The target was a protein containing the editing domain of threonyl-tRNA synthetase, a domain that removes wrongly attached amino acids from tRNA. Its site was a patch of beta strands and adjoining loops, with acidic, basic and hydrophobic side chains.

Target sequence: MKLLMFDTNEFWYKPFQKTLETAQTAVDEAAFADSLVIFVNVEEEDELQKDKSIRKAAENILWLAKKTGRTKVVLHSFAHLSESKSGIGFAEAALQGIRDRLAAKGLTVAITPFGYFLEFKIHVKGESLAKVWKSV

Starting nanobody: QVQLQESGGGLVQPGGSLRLSCTASESISKFYYMGWYRQISGKERELVARIEYPFDSTDYSDSVKGRFTITRDNTKNTVYLQMNSLKRGDTAVYYCNALGLGPPRSSKIWGQGTQVTVSS

The predicted pose of the binder on its target:
Amino acid sequence: MKLLMFDTNEFWYKPFQKTLETAQTAVDEAAFADSLVIFVNVEEEDELQKDKSIRKAAENILWLAKKTGRTKVVLHSFAHLSESKSGIGFAEAALQGIRDRLAAKGLTVAITPFGYFLEFKIHVKGESLAKVWKSV
Amino acid sequence: QVQLQESGGGLVQPGGSLRLSCTASESISKFYYMGWYRQISGKERELVARIEYPFDSTDYSDSVKGRFTITRDNTKNTVYLQMNSLKRGDTAVYYCNALGLGPPRSSKIWGQGTQVTVSS
Repeated sequence: MKLLMFDTNEFWYKPFQKTLETAQTAVDEAAFADSLVIFVNVEEEDELQKDKSIRKAAENILWLAKKTGRTKVVLHSFAHLSESKSGIGFAEAALQGIRDRLAAKGLTVAITPFGYFLEFKIHVKGESLAKVWKSV
Repeated sequence: QVQLQESGGGLVQPGGSLRLSCTASESISKFYYMGWYRQISGKERELVARIEYPFDSTDYSDSVKGRFTITRDNTKNTVYLQMNSLKRGDTAVYYCNALGLGPPRSSKIWGQGTQVTVSS
């Protein structure tokens, strides 16, 4: 599983184009202040590792949340961080698993809509820890 | 340009109630904060209540906690302030405010204000 983690002042997205027939039909735009934004590539090998990859991903996100003092997290499924990607059903379940683990640690977590290309704006902070890549 | 229209201000007796409404000219889903500020005559504008979306957290000034309730209805592009147990010290101009990041640019937007007067 690959994580590209941003410490942001602002993040906004809008559904641009549906990519799955099974995606929800009433998906709206949203904006977030003072949040970590995590681009997550769930990979084929994560289907074999299951809970281990989910736990390690949550541990890395929690580490960054502590270092930055952020308590709000947005997870975004983004299958372009490697050449490997899981099935969509597993990717969705994996992000929900990460959310559940982070919420259990007192973080507030949102997940961007599945099955859409999103238009977005992101204001990434200048600090070195504002842009962190992890392979788990 | 997003515009905010306040309504529901007026004259009320101490202990009375009012409900303020703030309707946006377009979708409010791009605003991560919407809320109410007030300006008491001779003082600076102060936060009264603020609501976050989609995280749904609320923030109230200490002077209004337990008396005022902020709510949000995205289907009507409207934020409400229910004001109960009003006091003479609540007399002010109340301004709706929105903070967001959507095209074409980041926005900090104010309404024109609505007068609330608490008097017997």

Numbering ran sequentially along each chain, without an antibody scheme. The structures, like every gain, loss and tie described here, were computational estimates rather than measurements.

At the start, the binder's CDR1 lay along target residues D28 to A33, its CDR2 met F32, K72, T108 and A110, and its CDR3 reached E10, F11, W12 and K121. Each mutant changed the binder and was compared with the working design, the best up to that point.

The first mutant was L101F+S106R. L101 had rested against the target's E10, F11, W12 and K121, and S106 had hydrogen-bonded to E10. It ranked higher and became the working design. F101 reached the target's I122 as well, while R106 formed a salt bridge with D34. A broader hydrophobic face and a new charge pair could each have contributed.

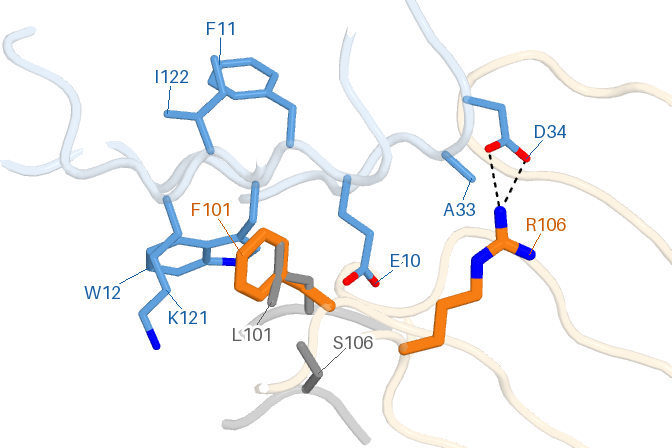
L101F+S106R near target E10, W12, D34 and I122, with old side chains gray, new ones orange and target residues blue. The close-ups each come from a single predicted structure, whose polar contacts are dashed; the description keeps to bonds found in a majority of the models.

In G100S+F101D, the glycine had only grazed target E10, while the phenylalanine had covered the patch around W12. This mutant ranked far lower, and could not be placed reliably on the target. An aspartate facing a largely hydrophobic patch, close to acidic E10, was a plausible cause.

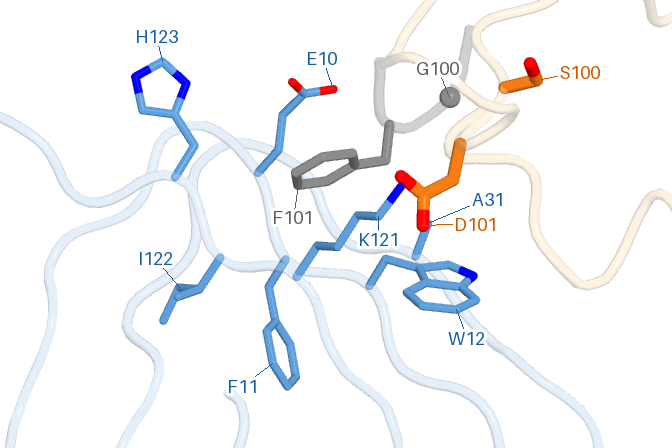
G100S+F101D, laid onto the earlier design's pose, near target E10, W12 and K121.

Y32M+F101H changed that same phenylalanine and a tyrosine that had hydrogen-bonded to target E10 and lain along A31 to A33. The pair was expected to hurt badly. M32 lost the hydrogen bond, and H101 bonded to the target's K121 but left F11 and I122. The new polar contact apparently could not repay the losses.

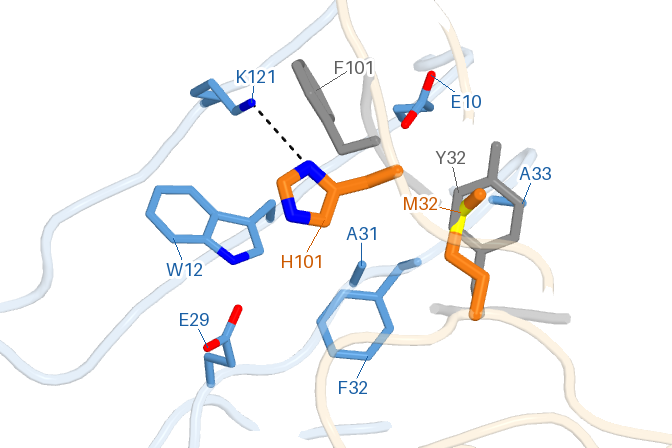
Y32M+F101H beside target E10, W12, F32 and K121.

Y53G+F101Y+R106K involved a tyrosine at the edge of target A31, the ring beside W12 and the arginine paired with D34. It ranked far lower, with no trustworthy binding geometry. The added hydroxyl may have suited the hydrophobic patch poorly, but any of the replacements could have been responsible.

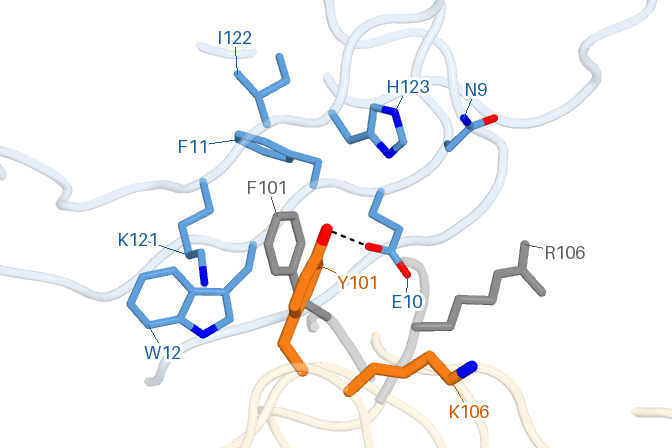
F101Y and R106K near target N9, E10, W12 and K121.

Next came S29G+G102V. The serine had hydrogen-bonded to target D28 and touched E29, and the glycine had brushed E10. The mutant ranked lower. G29 made a backbone hydrogen bond with the target's A31 but gave up D28, and V102 found no lasting partner. A branched side chain may also have constrained CDR3, since F101 slipped off target F11.

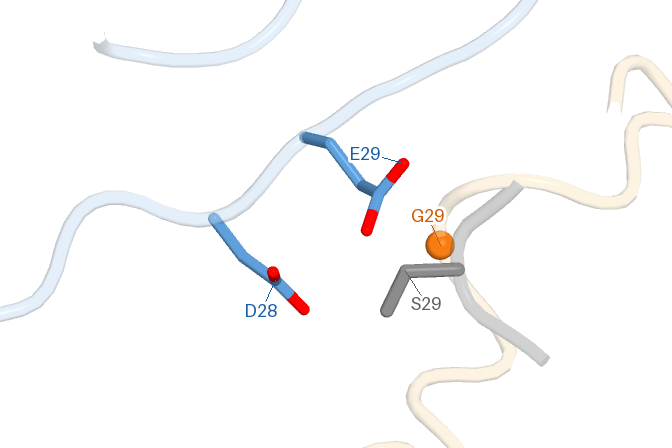
S29G beside target D28 and E29.

S107L altered a CDR3 residue with no regular target contact. It was expected to help, and was carried forward. The leucine stayed clear of the target too, although the binder's P103 now met target H123. The benefit was presumably indirect, perhaps through the shape of the loop.

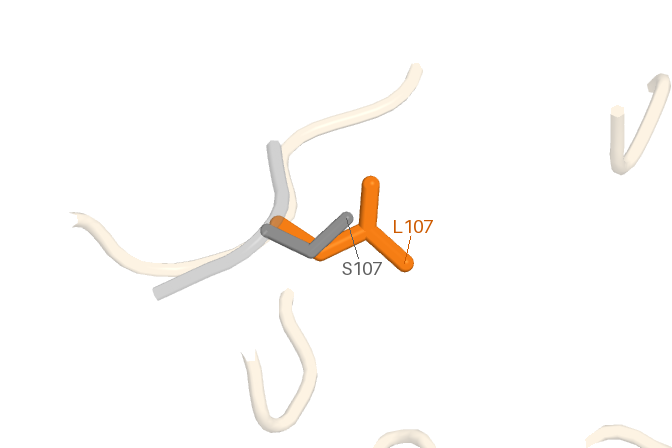
S107L, with no target residue close enough to draw.

E52Q+Y53R+P54Y rewrote part of CDR2, where E52 had formed a salt bridge with target K72, Y53 had skimmed A31, and P54 had touched A30 and F32. The combination was expected to hurt. Y54 gained a hydrogen bond to the target's E29 backbone, but R53 had no steady partner and neutral Q52 lost the salt bridge, which probably counted against it.

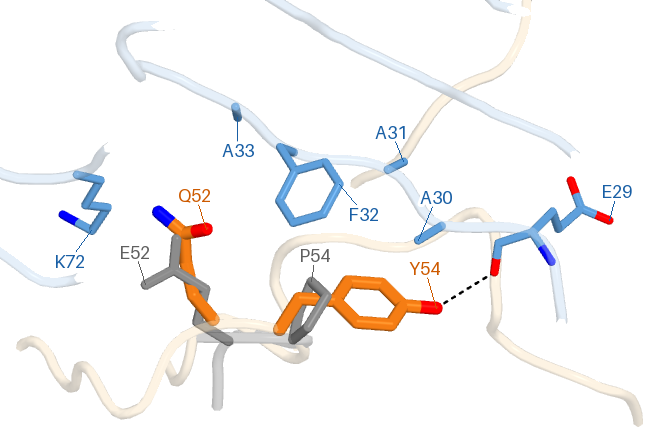
E52Q and P54Y near target E29, F32 and K72.

K30P+Y53K+F55V replaced two residues on the fringe of target A31, plus a ring that had contacted F32, K72 and T108 to A110. It ranked far lower. V55 retained only T108, and although the binder's P54 moved toward the vacated surface, valine seemed too small to stand in for the ring.

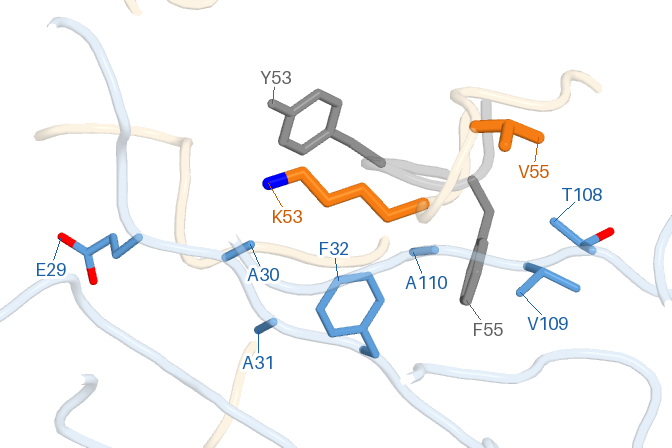
Y53K and F55V near target A31, F32, T108 and A110.

For Y33H+G102F+P103S, the old contacts were a hydrogen bond to target K72, a backbone hydrogen bond to E10 and a touch on H123, respectively. The expected harm was large, and the mutant's position on the target was uncertain. Losing both a glycine and a proline might have reshaped CDR3.

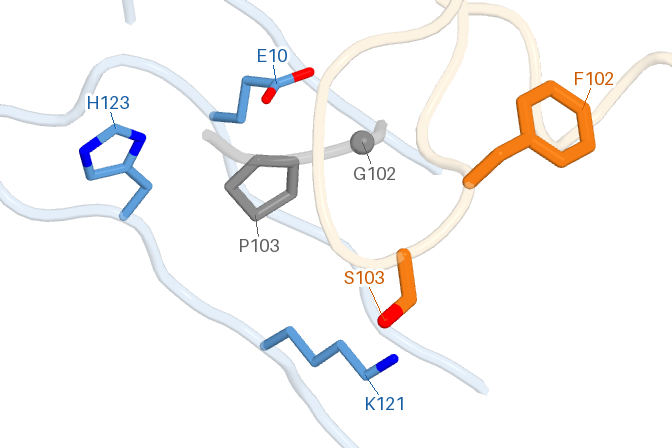
G102F and P103S, laid onto the earlier design's pose, near target E10, K121 and H123.

K30R+Y53I+K108N concerned the periphery: K30 had been marginally near target E29 and A31, Y53 near A31, and K108 had lacked a partner. This mutant ranked higher and took over as the working design. R30 settled against the target's E29, while I53 and N108 made no lasting contact. These modest changes did little to explain the gain.

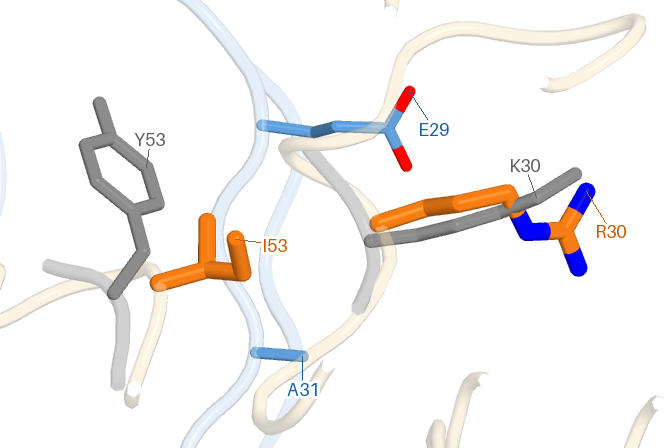
K30R and Y53I near target E29 and A31.

S29T+E52D+F101V changed the partners of target D28, K72 and the W12 patch. The ranking was about level, so the working design stayed. T29 kept the bond to D28 and added bonds to the target's backbone, D52 kept the salt bridge, and V101 covered less surface. Each preserved its predecessor's chemical character, and gains may have offset losses.

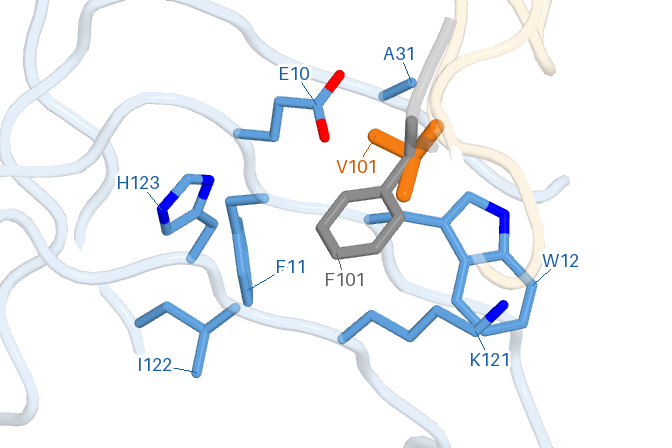
F101V beside target E10, W12 and K121.

In Y33A+P54G+D56N, the tyrosine had hydrogen-bonded to target K72, the proline had leaned on F32, and the aspartate had no steady partner. The set was expected to help and was adopted. The new residues made little contact, and the binder's Y32 let go of target E10, but F55 now reached the target's S35, V73 and V74. Trimming its neighbours may have let that ring sit deeper.

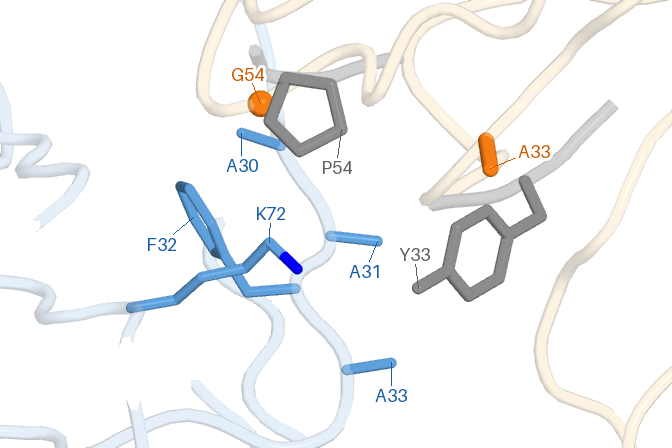
Y33A and P54G near target F32, A33 and K72.

F31E+E52D changed a binder ring that had scarcely reached target A31, along with the glutamate paired with K72. It ranked far lower. D52 preserved the salt bridge and E31 remained marginal, but the binder's S29 lost target D28 and E29. Because E52D had been tolerated in an earlier combination, suspicion fell on F31E, which may have unsettled CDR1 or been repelled by the acidic target loop.

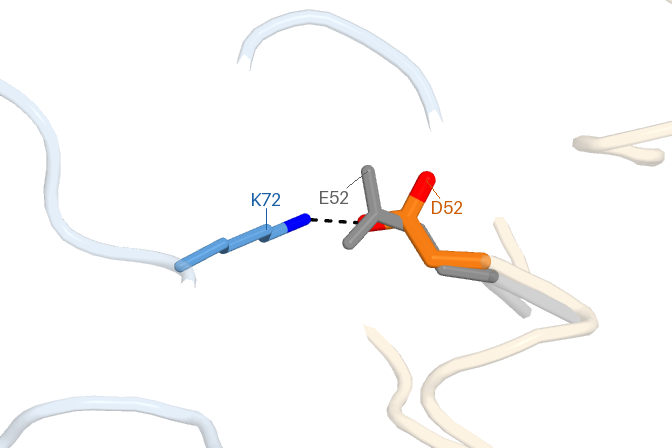
E52D beside target K72.

L99Q+G100M+P104R replaced CDR3 residues that had no consistent hold on the target. The mutant ranked higher and became the working design. None of the new side chains engaged the target either, so the contacts left this result unexplained.

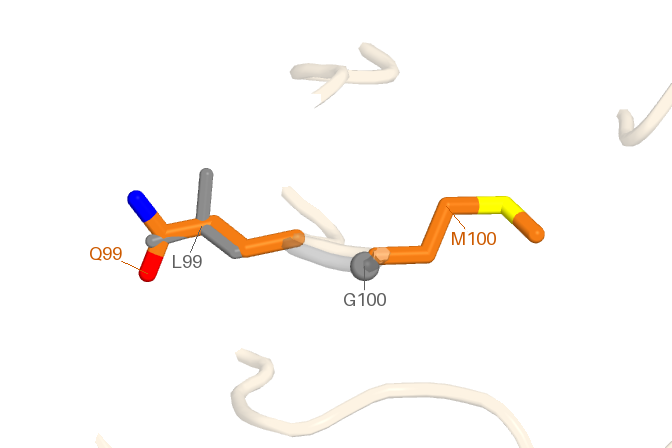
L99Q and G100M, with no target residue close enough to draw.

S29E+Y32V+F55W altered the serine bonded to target D28, the tyrosine along A31 to A33, and the ring seated among F32, K72 and V74. Together they were expected to hurt severely. W55 kept the ring's contacts and added target V109, but V32 held only A33, and E29 of the binder brought a negative charge up against D28. Repulsion and lost packing were the likeliest reasons.

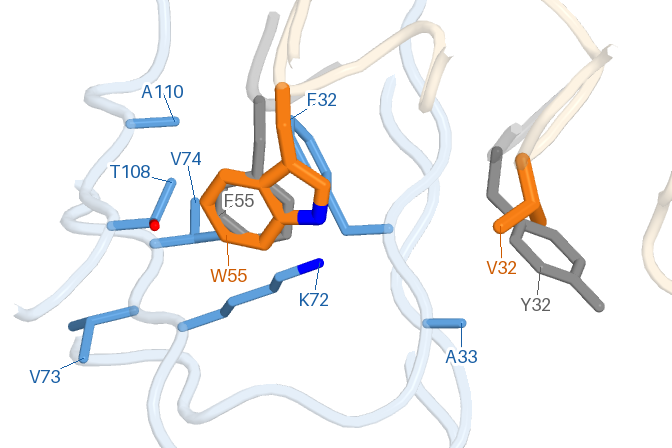
Y32V and F55W near target F32, A33, K72 and V74.

S29H+F55L+R106K revisited that serine and that ring, plus the arginine holding target D34 and the N9 backbone. It ranked lower. H29 still bonded to D28, and K106 kept the salt bridge but not the bond to N9. L55 lost the target's S35, V73, V74 and A110, suggesting again that a smaller side chain underfilled this surface.

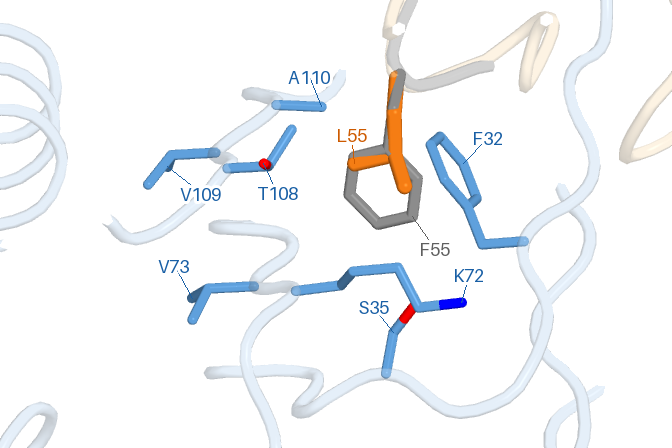
F55L near target F32, S35, V73 and A110.

R30K changed an arginine that by then only skirted target E29 and A31. It was expected to make little difference, and was not kept. The lysine formed a salt bridge with the target's E29, but a charge pair at this probably exposed edge seemed to be worth little.

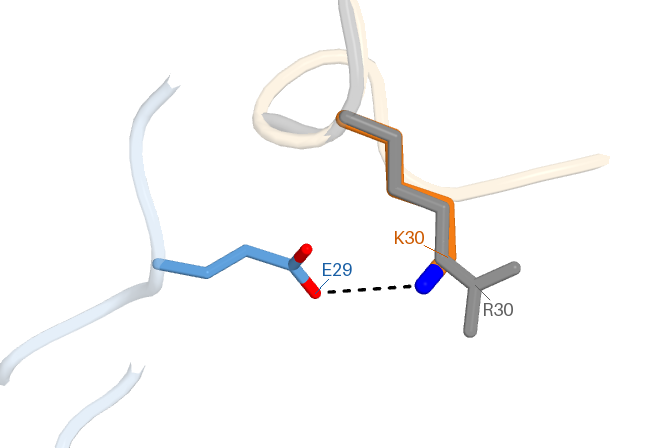
R30K beside target E29.

The best design overall was the one completed by L99Q+G100M+P104R, which also carried L101F+S106R, S107L, K30R+Y53I+K108N and Y33A+P54G+D56N. It ranked far higher than the start, with a confidently predicted interface.

Final sequence: QVQLQESGGGLVQPGGSLRLSCTASESISRFYAMGWYRQISGKERELVARIEIGFNSTDYSDSVKGRFTITRDNTKNTVYLQMNSLKRGDTAVYYCNAQMFGPRRRLNIWGQGTQVTVSS

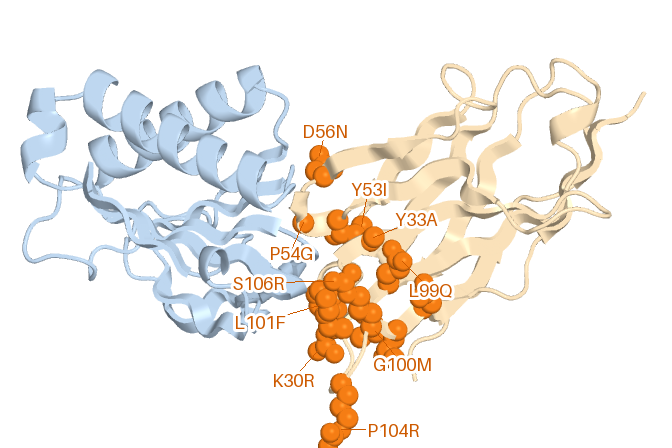
The whole final complex, with the target pale blue, the binder pale orange and side chains that differ from the start as orange spheres.

So what did this target want from a binder? Most replacements came in groups, so the lessons were inferences. The predictions favored phenylalanine at binder position 55, spread across target F32, V73, V74 and A110, with small residues at binder positions 33 and 54. They favored a hydrophobic side chain at 101, where phenylalanine ended up against target E10 and A31 to A33, alongside the binder's Y32. Around this core, they favored an acid at 52 for target K72, arginine at 106 for D34 and the N9 backbone, and a small hydroxyl-bearing residue at 29 for D28.

The predictions argued against polar or charged groups at binder position 101, smaller side chains at 32 or 55, bulk in place of G102, and acids at 29 or 31 near the target's acidic loop. Extra contacts alone did not ensure a higher rank, and loop positions away from the target, such as 107, could still raise it.